Client: My target is a MoaD family protein from Eubacterium: MITVKYFGALRALTGTAQESLEAANIKEVLAKIKAAHGKEAAAKAKRCLILLNSDNVNLHNGMRTGLKPSDVVTFVPVCAGG

My starting binder is an antibody Fv: VH: QVQLQQSGAELVKPGASVKLSCKASGYTFTRYIIYWVKQRPGQGLEWIGEIDPRDGKTNFNEKFKSKATLTVDKSSSTAYMQLSSLTSEDSAVYYCTRGQNFVYWGQGTLVTVSA VL: DIQMTQSPASLSVSVGETVTITCRASENTDDPIAWYQQKQGKSPQLLVYAKNLLMDGVPSRFSGSGSGTQYSLKINSLQSEDFGSYYCQHASDDSTTFGGGTKLEIK

Predicted starting complex, target first:
Amino acid sequence: MITVKYFGALRALTGTAQESLEAANIKEVLAKIKAAHGKEAAAKAKRCLILLNSDNVNLHNGMRTGLKPSDVVTFVPVCAGG
Amino acid sequence: QVQLQQSGAELVKPGASVKLSCKASGYTFTRYIIYWVKQRPGQGLEWIGEIDPRDGKTNFNEKFKSKATLTVDKSSSTAYMQLSSLTSEDSAVYYCTRGQNFVYWGQGTLVTVSA
Amino acid sequence: DIQMTQSPASLSVSVGETVTITCRASENTDDPIAWYQQKQGKSPQLLVYAKNLLMDGVPSRFSGSGSGTQYSLKINSLQSEDFGSYYCQHASDDSTTFGGGTKLEIK
């Protein structure tokens, strides 16, 4: 199980600030967000800064970044602050 | 202390093949996709392709799909690129790098194809 | 695959000037954009990732910006060490594309 944290408009779109789910990589996290919360939530999440723990996934494998149990994936909207 | 150490310069004849190596150290080899980039003298960067060390899955720039073969050896933490049917167009520096945004680069391997 | 059209191809400028290098994506993209600097005879170095985030140690005179199809790298108050080649990069989960590069030369 990993923890997914939502900020900004994603909290409204998902109805929660965080949740637990099973996923092997970031692409699977986005697919599970789409399944649970709809295509608008998934599209918004894809456009976020996506952090694995504290690191931007772009400094890893991007969407193919692998996940371990107890990892934390955080979605930070880029235009929510700006 | 992440390092990508590439094999030495190659001087090869047209029509031959060459196998370049990229030895990774300072991190868990299977956690990062390895990318290969070509740069001809005085020209820009071209992405060749990538390989996921966990399962050997590859993606290629279509231009290089029949030119390059990518493999990994997990036990030695080494990625390989074989270039086949060499021509003068293949004379270039070849880089390996890891991760989607290329923070760590190998030092490059010069391949010279000369009759 | 998204193509990146980078301009200008070369630029001759003096120390202290401000430079803007642009990359145009062939279509709107949500995928990350990065910028690299390459000095003669050296491996490229990542300057900017995720459109506008500076790598550690990169001077604040560098900045990245853009959205949709239009992306820029700006260098304020150019220094002598900034001469070299610059490349933009678009990356997705199955492909990577570089812009054609910009050679920045001292005038």
């Amino acid at each position: 199980m990993i923890t997914v944290k939502y900020f900004g408009a994603l909290r409204a779109l998902t109805g929660t600030a965080q949740e637990s789910l099973e996923a092997a990589n970031i692409k699977e996290v986005l697919a599970k967000i789409k399944a649970a919360h709809g295509k608008e939530a998934a599209a918004k999440a894809k456009r976020c800064l996506i952090l694995l723990n504290s690191d931007n996934v772009n400094l890893h494998n991007g969407m193919r970044t692998g996940l371990k149990p107890s990892d934390v994936v955080t979605f930070v909207p880029v235009c929510a602050g700006g | 202390q992440v390092q990508l150490q590439q094999s030495g310069a190659e001087l090869v004849k047209p029509g031959a093949s060459v196998k370049l190596s990229c030895k990774a150290s300072g991190y868990t080899f299977t956690r990062y996709i390895i990318y290969w980039v070509k740069q001809r003298p005085g020209q820009g960067l071209e992405w060749i392709g990538e390989i996921d060390p966990r399962d050997g899955k590859t993606n290629f720039n279509e231009k290089f799909k029949s030119k390059a073969t990518l493999t990994v050896d997990k036990s030695s933490s080494t990625a390989y690129m074989q270039l086949s049917s060499l021509t003068s167009e293949d004379s270039a520096v070849y880089y390996c790098t890891r991760g989607q945004n290329f923070v760590y680069w190998g030092q490059g391997t010069l391949v010279t194809v000369s009759a | 695959d998204i193509q990146m059209t980078q301009s200008p191809a070369s630029l001759s400028v003096s120390v202290g000037e401000t430079v803007t290098i642009t990359c145009r994506a062939s279509e709107n993209t949500d995928d990350p954009i990065a910028w690299y600097q390459q000095k003669q005879g050296k491996s490229p170095q990542l300057l900017v990732y995720a459109k506008n985030l500076l790598m550690d140690g990169v001077p604040s005179r560098f900045s990245g910006s853009g959205s949709g199809t239009q992306y820029s790298l700006k260098i304020n108050s150019l220094q002598s060490e900034d001469f070299g080649s610059y490349y933009c990069q678009h990356a997705s989960d199955d492909s990577t594309t570089f812009g054609g590069g910009t050679k920045l030369e001292i005038k």

Where do they meet?

Consultant: Mainly along target residues Asn58 to Arg64, numbering each chain sequentially rather than by an antibody scheme. Heavy-chain CDR-H1 meets target His60 and Asn61, while CDR-H3 makes backbone hydrogen bonds with target Asn58 and His60. Heavy-chain Ile33, Tyr35 and Glu50 and light-chain Asp93 surround target Arg64, and light-chain Tyr49 lies against target Asn56 and Leu59. All structures and outcomes here come from computational prediction, not measurement.

Client: Call the best design so far the baseline. What does heavy-chain R31L do?

Consultant: Predicted affinity is about the same, so the baseline stays. Leucine keeps this CDR-H1 position's backbone hydrogen bond to target Asn61 and removes a positive charge near target Lys68. Elsewhere, heavy-chain Gln100 loses touch with target Gly62, as does light-chain Asp30 with target Arg47.

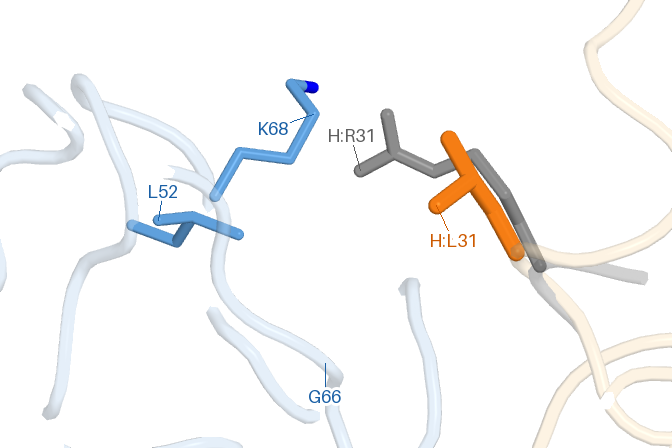
Heavy-chain R31L, with the old side chain gray, the new one orange, and target Leu52, Gly66 and Lys68 blue. The close-ups each come from a single predicted structure, whose polar contacts are dashed; the text goes by what most predictions agree on, which may be fewer bonds.

Client: And heavy-chain R54T together with light-chain S92E?

Consultant: That mutant underperforms in silico and is dropped. Heavy-chain Arg54 in CDR-H2 has no consistent target contact, and light-chain Ser92 in CDR-L3 only grazes target Arg64. The mutant cannot be placed reliably on the target, so the contacts offer no explanation, and neither swap can be singled out.

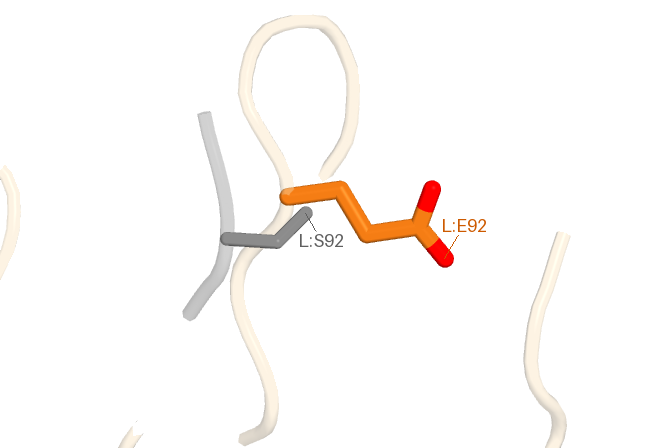
Light-chain S92E, with no target residue near enough to be drawn.

Client: What about light-chain L53I, in CDR-L2?

Consultant: It leaves predicted affinity essentially unchanged and is not kept. Both side chains merely brush target Leu49 and Asn56, so trading similar hydrophobic shapes at this edge probably matters little.

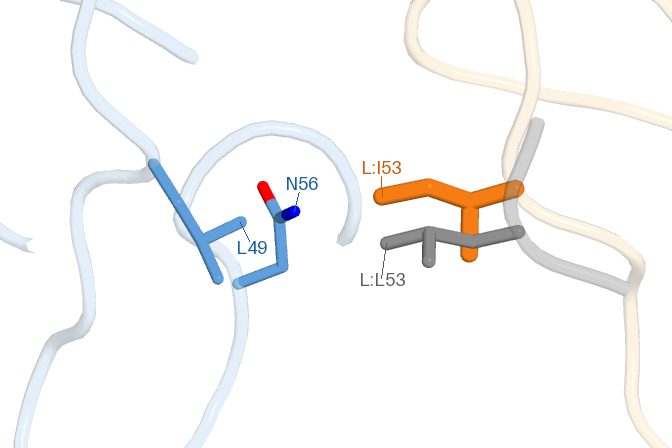
Light-chain L53I beside target Leu49 and Asn56.

Client: How does heavy-chain R31S fare when paired with heavy-chain Y32F?

Consultant: The pair outperforms in silico and becomes the baseline. Heavy-chain Ser31 retains the backbone bond to target Asn61 without putting a like charge near target Lys68. Heavy-chain Phe32 still rests against target His60 but, lacking a hydroxyl, gives up tyrosine's hydrogen bond to it. This mutant alone cannot show which swap is responsible.

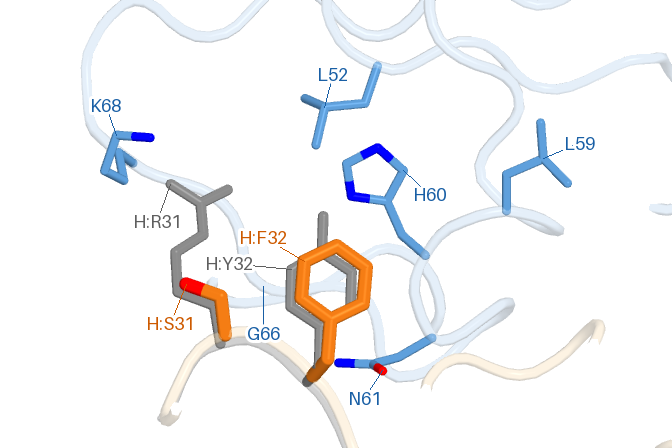
Heavy-chain R31S and Y32F, with target residues including His60, Asn61 and Lys68.

Client: From there, what happens with heavy-chain S31Y?

Consultant: It performs on a par in silico, so serine stays. The hydrogen bond to target Asn61 persists. Because it uses the backbone, very different side chains can apparently serve here.

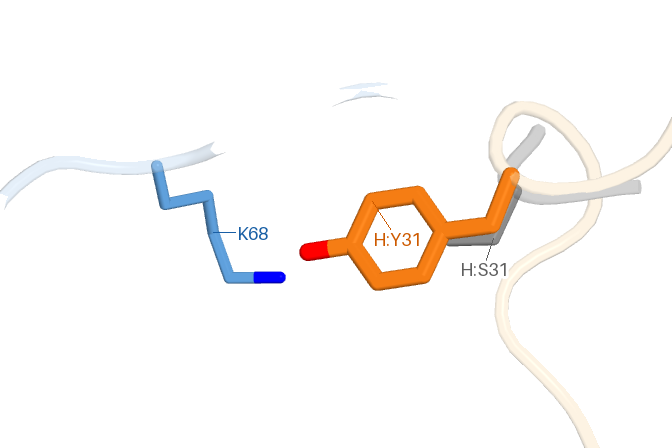
Heavy-chain S31Y near target Lys68.

Client: And heavy-chain F32N with light-chain Y49M?

Consultant: Predicted affinity is lower, and neither swap is carried forward. Heavy-chain Asn32 hydrogen-bonds to target His60 in place of the ring's packing. Light-chain Met49, a framework position, still lies against target Asn56 and Leu59, and heavy-chain Gln100 gains a backbone bond with target Asn58. The new bonds may not repay the loss of aromatic surface, but the two swaps cannot be separated.

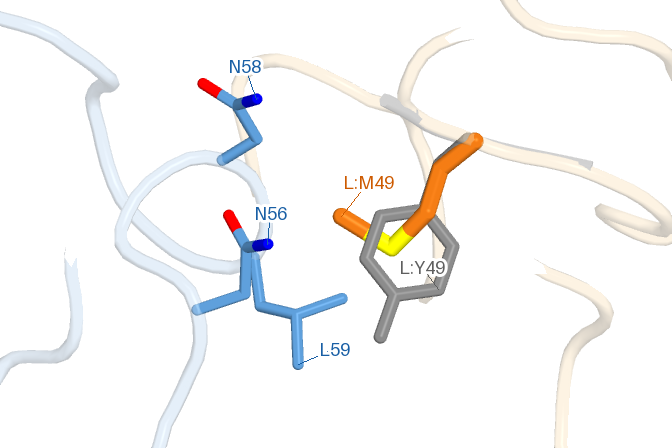
Light-chain Y49M with target Asn56, Asn58 and Leu59.

Client: What does heavy-chain I33K do in CDR-H1?

Consultant: Predicted affinity is far lower, so isoleucine remains. It nestles against target Asn61 and Arg64 and makes a backbone hydrogen bond to that asparagine. The mutant yields no trustworthy complex. Plausibly, lysine loses the compact hydrophobic fit while bringing a positive charge toward the arginine.

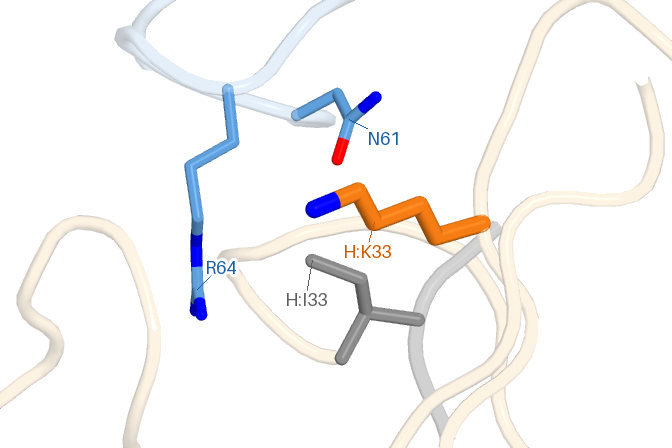
Heavy-chain I33K with target Asn61 and Arg64.

Client: How about heavy-chain F32V?

Consultant: It underperforms heavily in silico and is discarded. Phenylalanine lays a broad ring against target His60, whereas with valine the binding arrangement is uncertain. A short, branched side chain probably cannot cover the histidine in the same way.

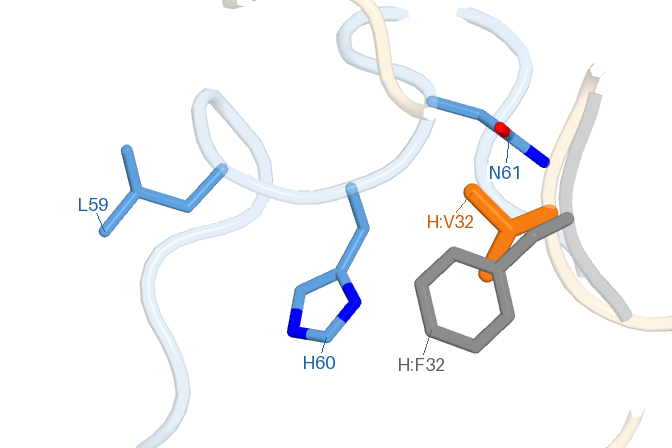
Heavy-chain F32V with target Leu59, His60 and Asn61.

Client: And light-chain Y49K?

Consultant: This swap gives much lower predicted affinity, and the baseline holds. Tyrosine covers target Asn56 and Leu59, while the lysine mutant has no dependable placement. My inference is that a flexible, charged side chain is a poor partner for the hydrophobic leucine.

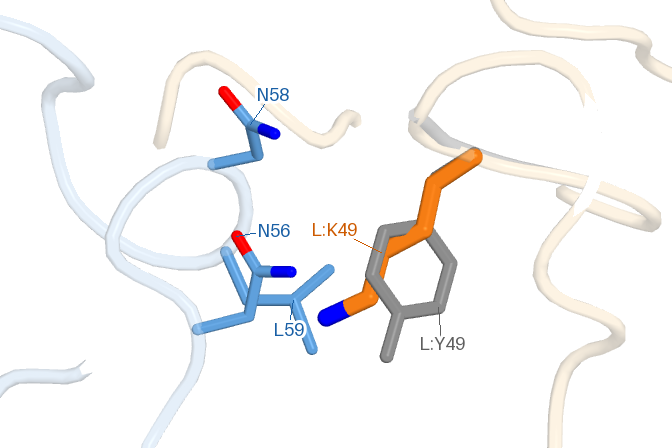
Light-chain Y49K laid onto the earlier design's pose, with target Asn56, Asn58 and Leu59.

Client: What comes of heavy-chain I33H?

Consultant: The mutant underperforms by a wide margin in silico and is set aside. Its structure is too uncertain to show what replaces isoleucine's contacts with target Asn61 and Arg64. Since histidine is usually neutral, charge alone is unlikely to explain both this and the lysine result. The spot seems to prefer a compact, nonpolar shape.

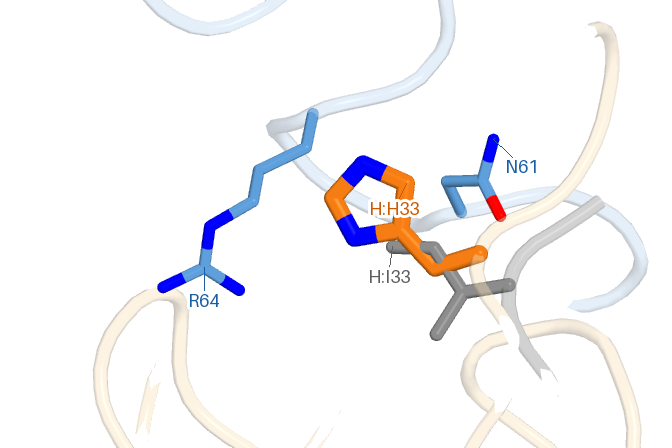
Heavy-chain I33H beside target Asn61 and Arg64.

Client: In CDR-H3, what about heavy-chain Q100S?

Consultant: Predicted affinity is much lower, so glutamine stays. In the baseline it shares a backbone hydrogen bond with target His60 and fits against target Asn61 and Gly62. No reliable arrangement emerges for serine, which may be too small to fill that space.

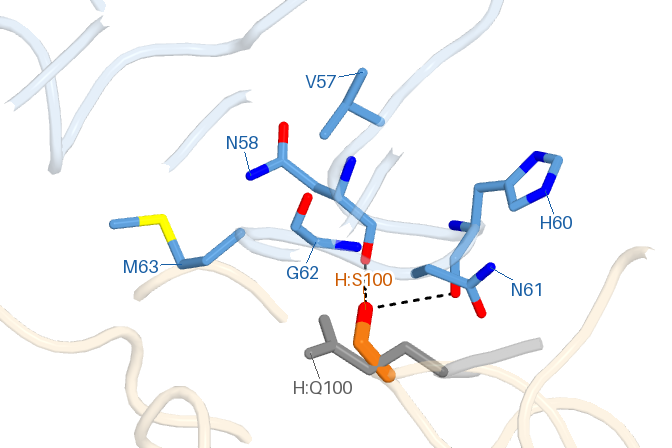
Heavy-chain Q100S, with target residues including Asn58, His60, Asn61 and Gly62.

Client: And heavy-chain V103A, in the same loop?

Consultant: Predicted affinity is higher, making this the new baseline. Alanine, like valine, only skims target Leu59. Elsewhere, heavy-chain Gln100 now presses against target Asn58, while light-chain Asp93 loses its salt bridge to target Lys27. The smaller residue might let the loop settle differently, but the contacts do not clearly explain the gain.

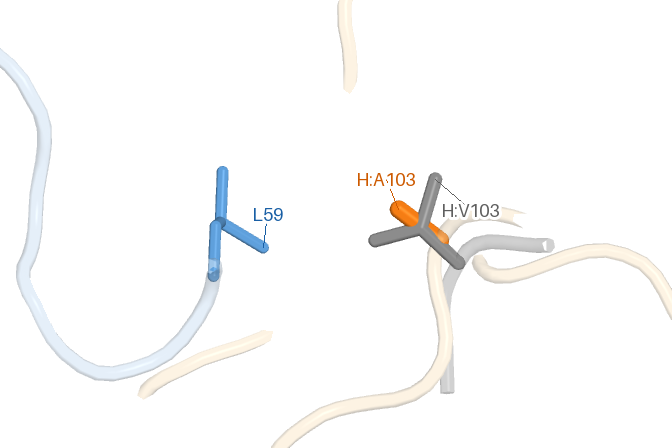
Heavy-chain V103A near target Leu59.

Client: How does heavy-chain Q100M compare with that?

Consultant: It underperforms in silico and is not adopted. Methionine preserves the backbone bond with target His60 and the packing against target Asn61 and Gly62, but loses glutamine's hydrogen bond and packing with target Asn58. Light-chain Asp93 regains its salt bridge to target Lys27 and its packing against target Arg64. Similar length without the polar amide appears insufficient.

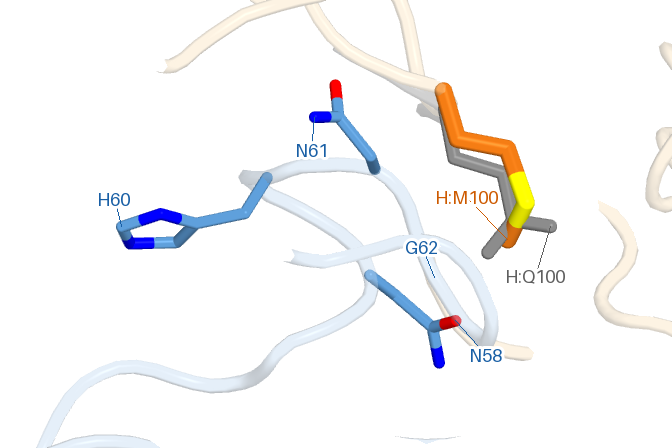
Heavy-chain Q100M with target Asn58, His60, Asn61 and Gly62.

Client: What about heavy-chain F32Y, restoring the starting residue?

Consultant: With tyrosine, predicted affinity is lower, so phenylalanine is retained. Both rings lie against target His60, and tyrosine adds a hydrogen bond to it, while heavy-chain Gln100 loses its packing with target Asn58. The hydroxyl may cost more in shed water or altered fit than its bond returns. This suggests heavy-chain Y32F contributes to the earlier paired gain, though the background differs.

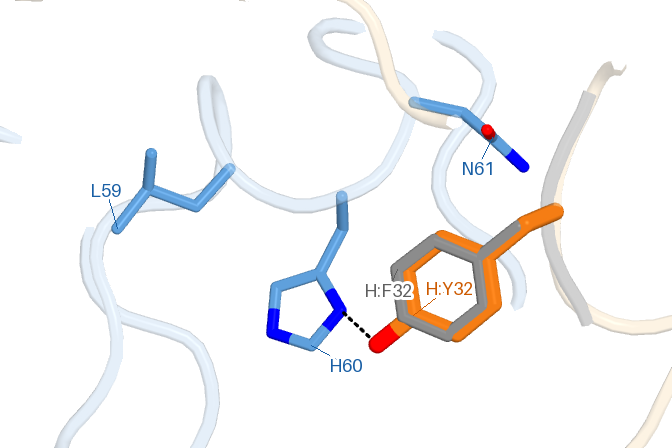
Heavy-chain F32Y with target Leu59, His60 and Asn61.

Client: What does heavy-chain N101Q do?

Consultant: This mutant outperforms the baseline in silico and replaces it. At this CDR-H3 position, both residues pack against target Asn58 and pair with it through a backbone hydrogen bond. Glutamine's extra methylene may allow an easier fit, but the unchanged contacts leave the reason open.

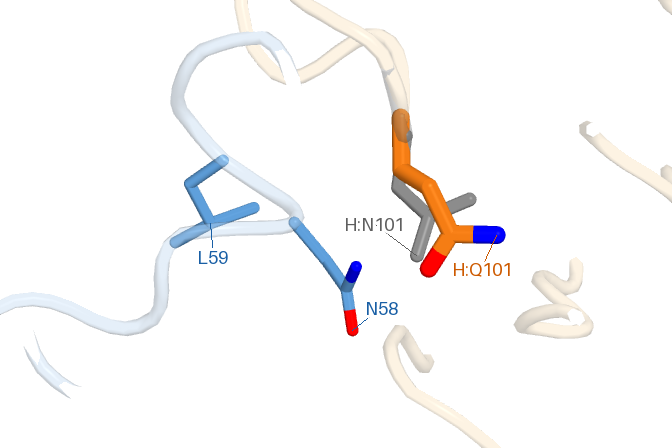
Heavy-chain N101Q with target Asn58 and Leu59.

Client: And heavy-chain Q100T?

Consultant: Lower predicted affinity means glutamine stays. Threonine keeps the backbone bond with target His60 and the packing against target Asn61, and its hydrogen bond to target Asn58 goes to that residue's backbone. Alongside serine and methionine, it suggests the position benefits from glutamine's reach and amide together.

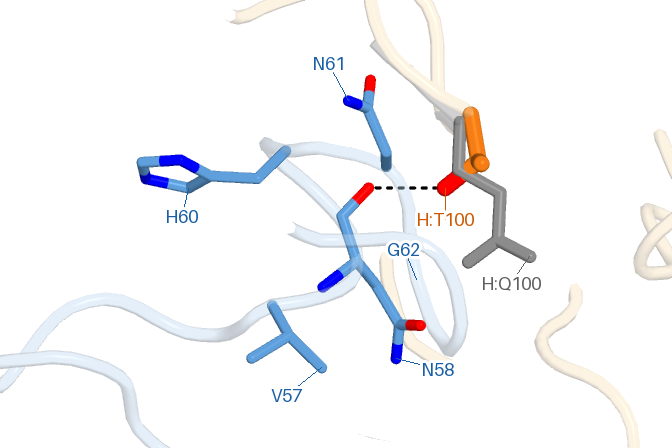
Heavy-chain Q100T, with target residues including Asn58, His60 and Asn61.

Client: What happens with heavy-chain A103V, putting valine back?

Consultant: Predicted affinity barely moves, so alanine remains. Valine now sits more closely against target Leu59, while light-chain Met55 in CDR-L2 loses its contact with that leucine. One contact may simply replace the other, and alanine's earlier advantage seems to depend on the surrounding sequence.

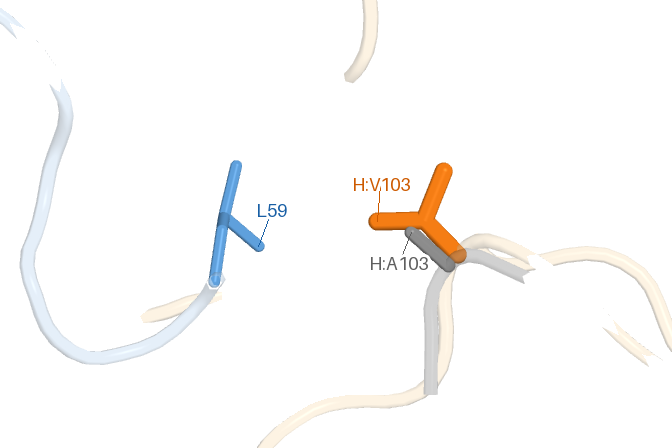
Heavy-chain A103V near target Leu59.

Client: Which design is best overall?

Consultant: The one carrying heavy-chain R31S, Y32F, N101Q and V103A, with the light chain unchanged. Its predicted affinity is far higher than the starting design's, and its interface is modelled with confidence. Its sequence is: VH: QVQLQQSGAELVKPGASVKLSCKASGYTFTSFIIYWVKQRPGQGLEWIGEIDPRDGKTNFNEKFKSKATLTVDKSSSTAYMQLSSLTSEDSAVYYCTRGQQFAYWGQGTLVTVSA VL: DIQMTQSPASLSVSVGETVTITCRASENTDDPIAWYQQKQGKSPQLLVYAKNLLMDGVPSRFSGSGSGTQYSLKINSLQSEDFGSYYCQHASDDSTTFGGGTKLEIK

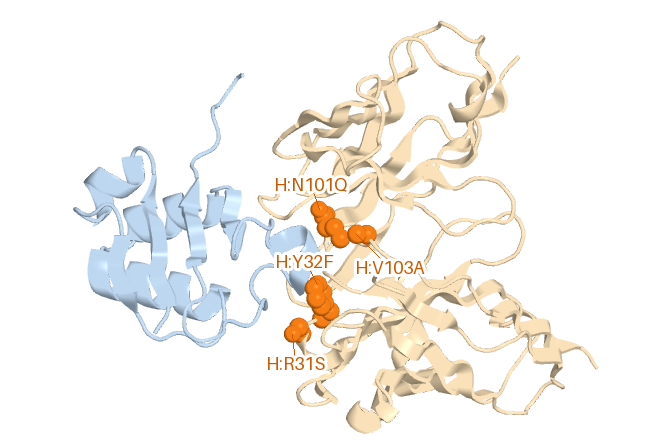
The whole final complex, with the target pale blue, the binder pale orange, and side chains that differ from the start as orange spheres.

Client: So what does this target want from a binder?

Consultant: The predictions favor a close fit along target Asn58 to Arg64. On the heavy chain, that means phenylalanine at 32 against target His60, nonpolar isoleucine at 33 against target Asn61 and Arg64, and glutamines at 100 and 101 engaging target Asn58. They also favor keeping aromatic light-chain Tyr49 over target Asn56 and Leu59.

Target Arg64 is modelled with a salt bridge from heavy-chain Glu50 and hydrogen bonds from heavy-chain Tyr35 and light-chain Asp93, although no swap tests those positions. Heavy-chain 31 and light-chain 53 look tolerant, and heavy-chain 103 accepts alanine or valine in the final background.

The predictions disfavor lysine or histidine at heavy-chain 33, lysine at light-chain 49, shortening heavy-chain Gln100 or removing its amide, and either losing the ring or adding a hydroxyl at heavy-chain 32, even when that hydroxyl brings an extra hydrogen bond.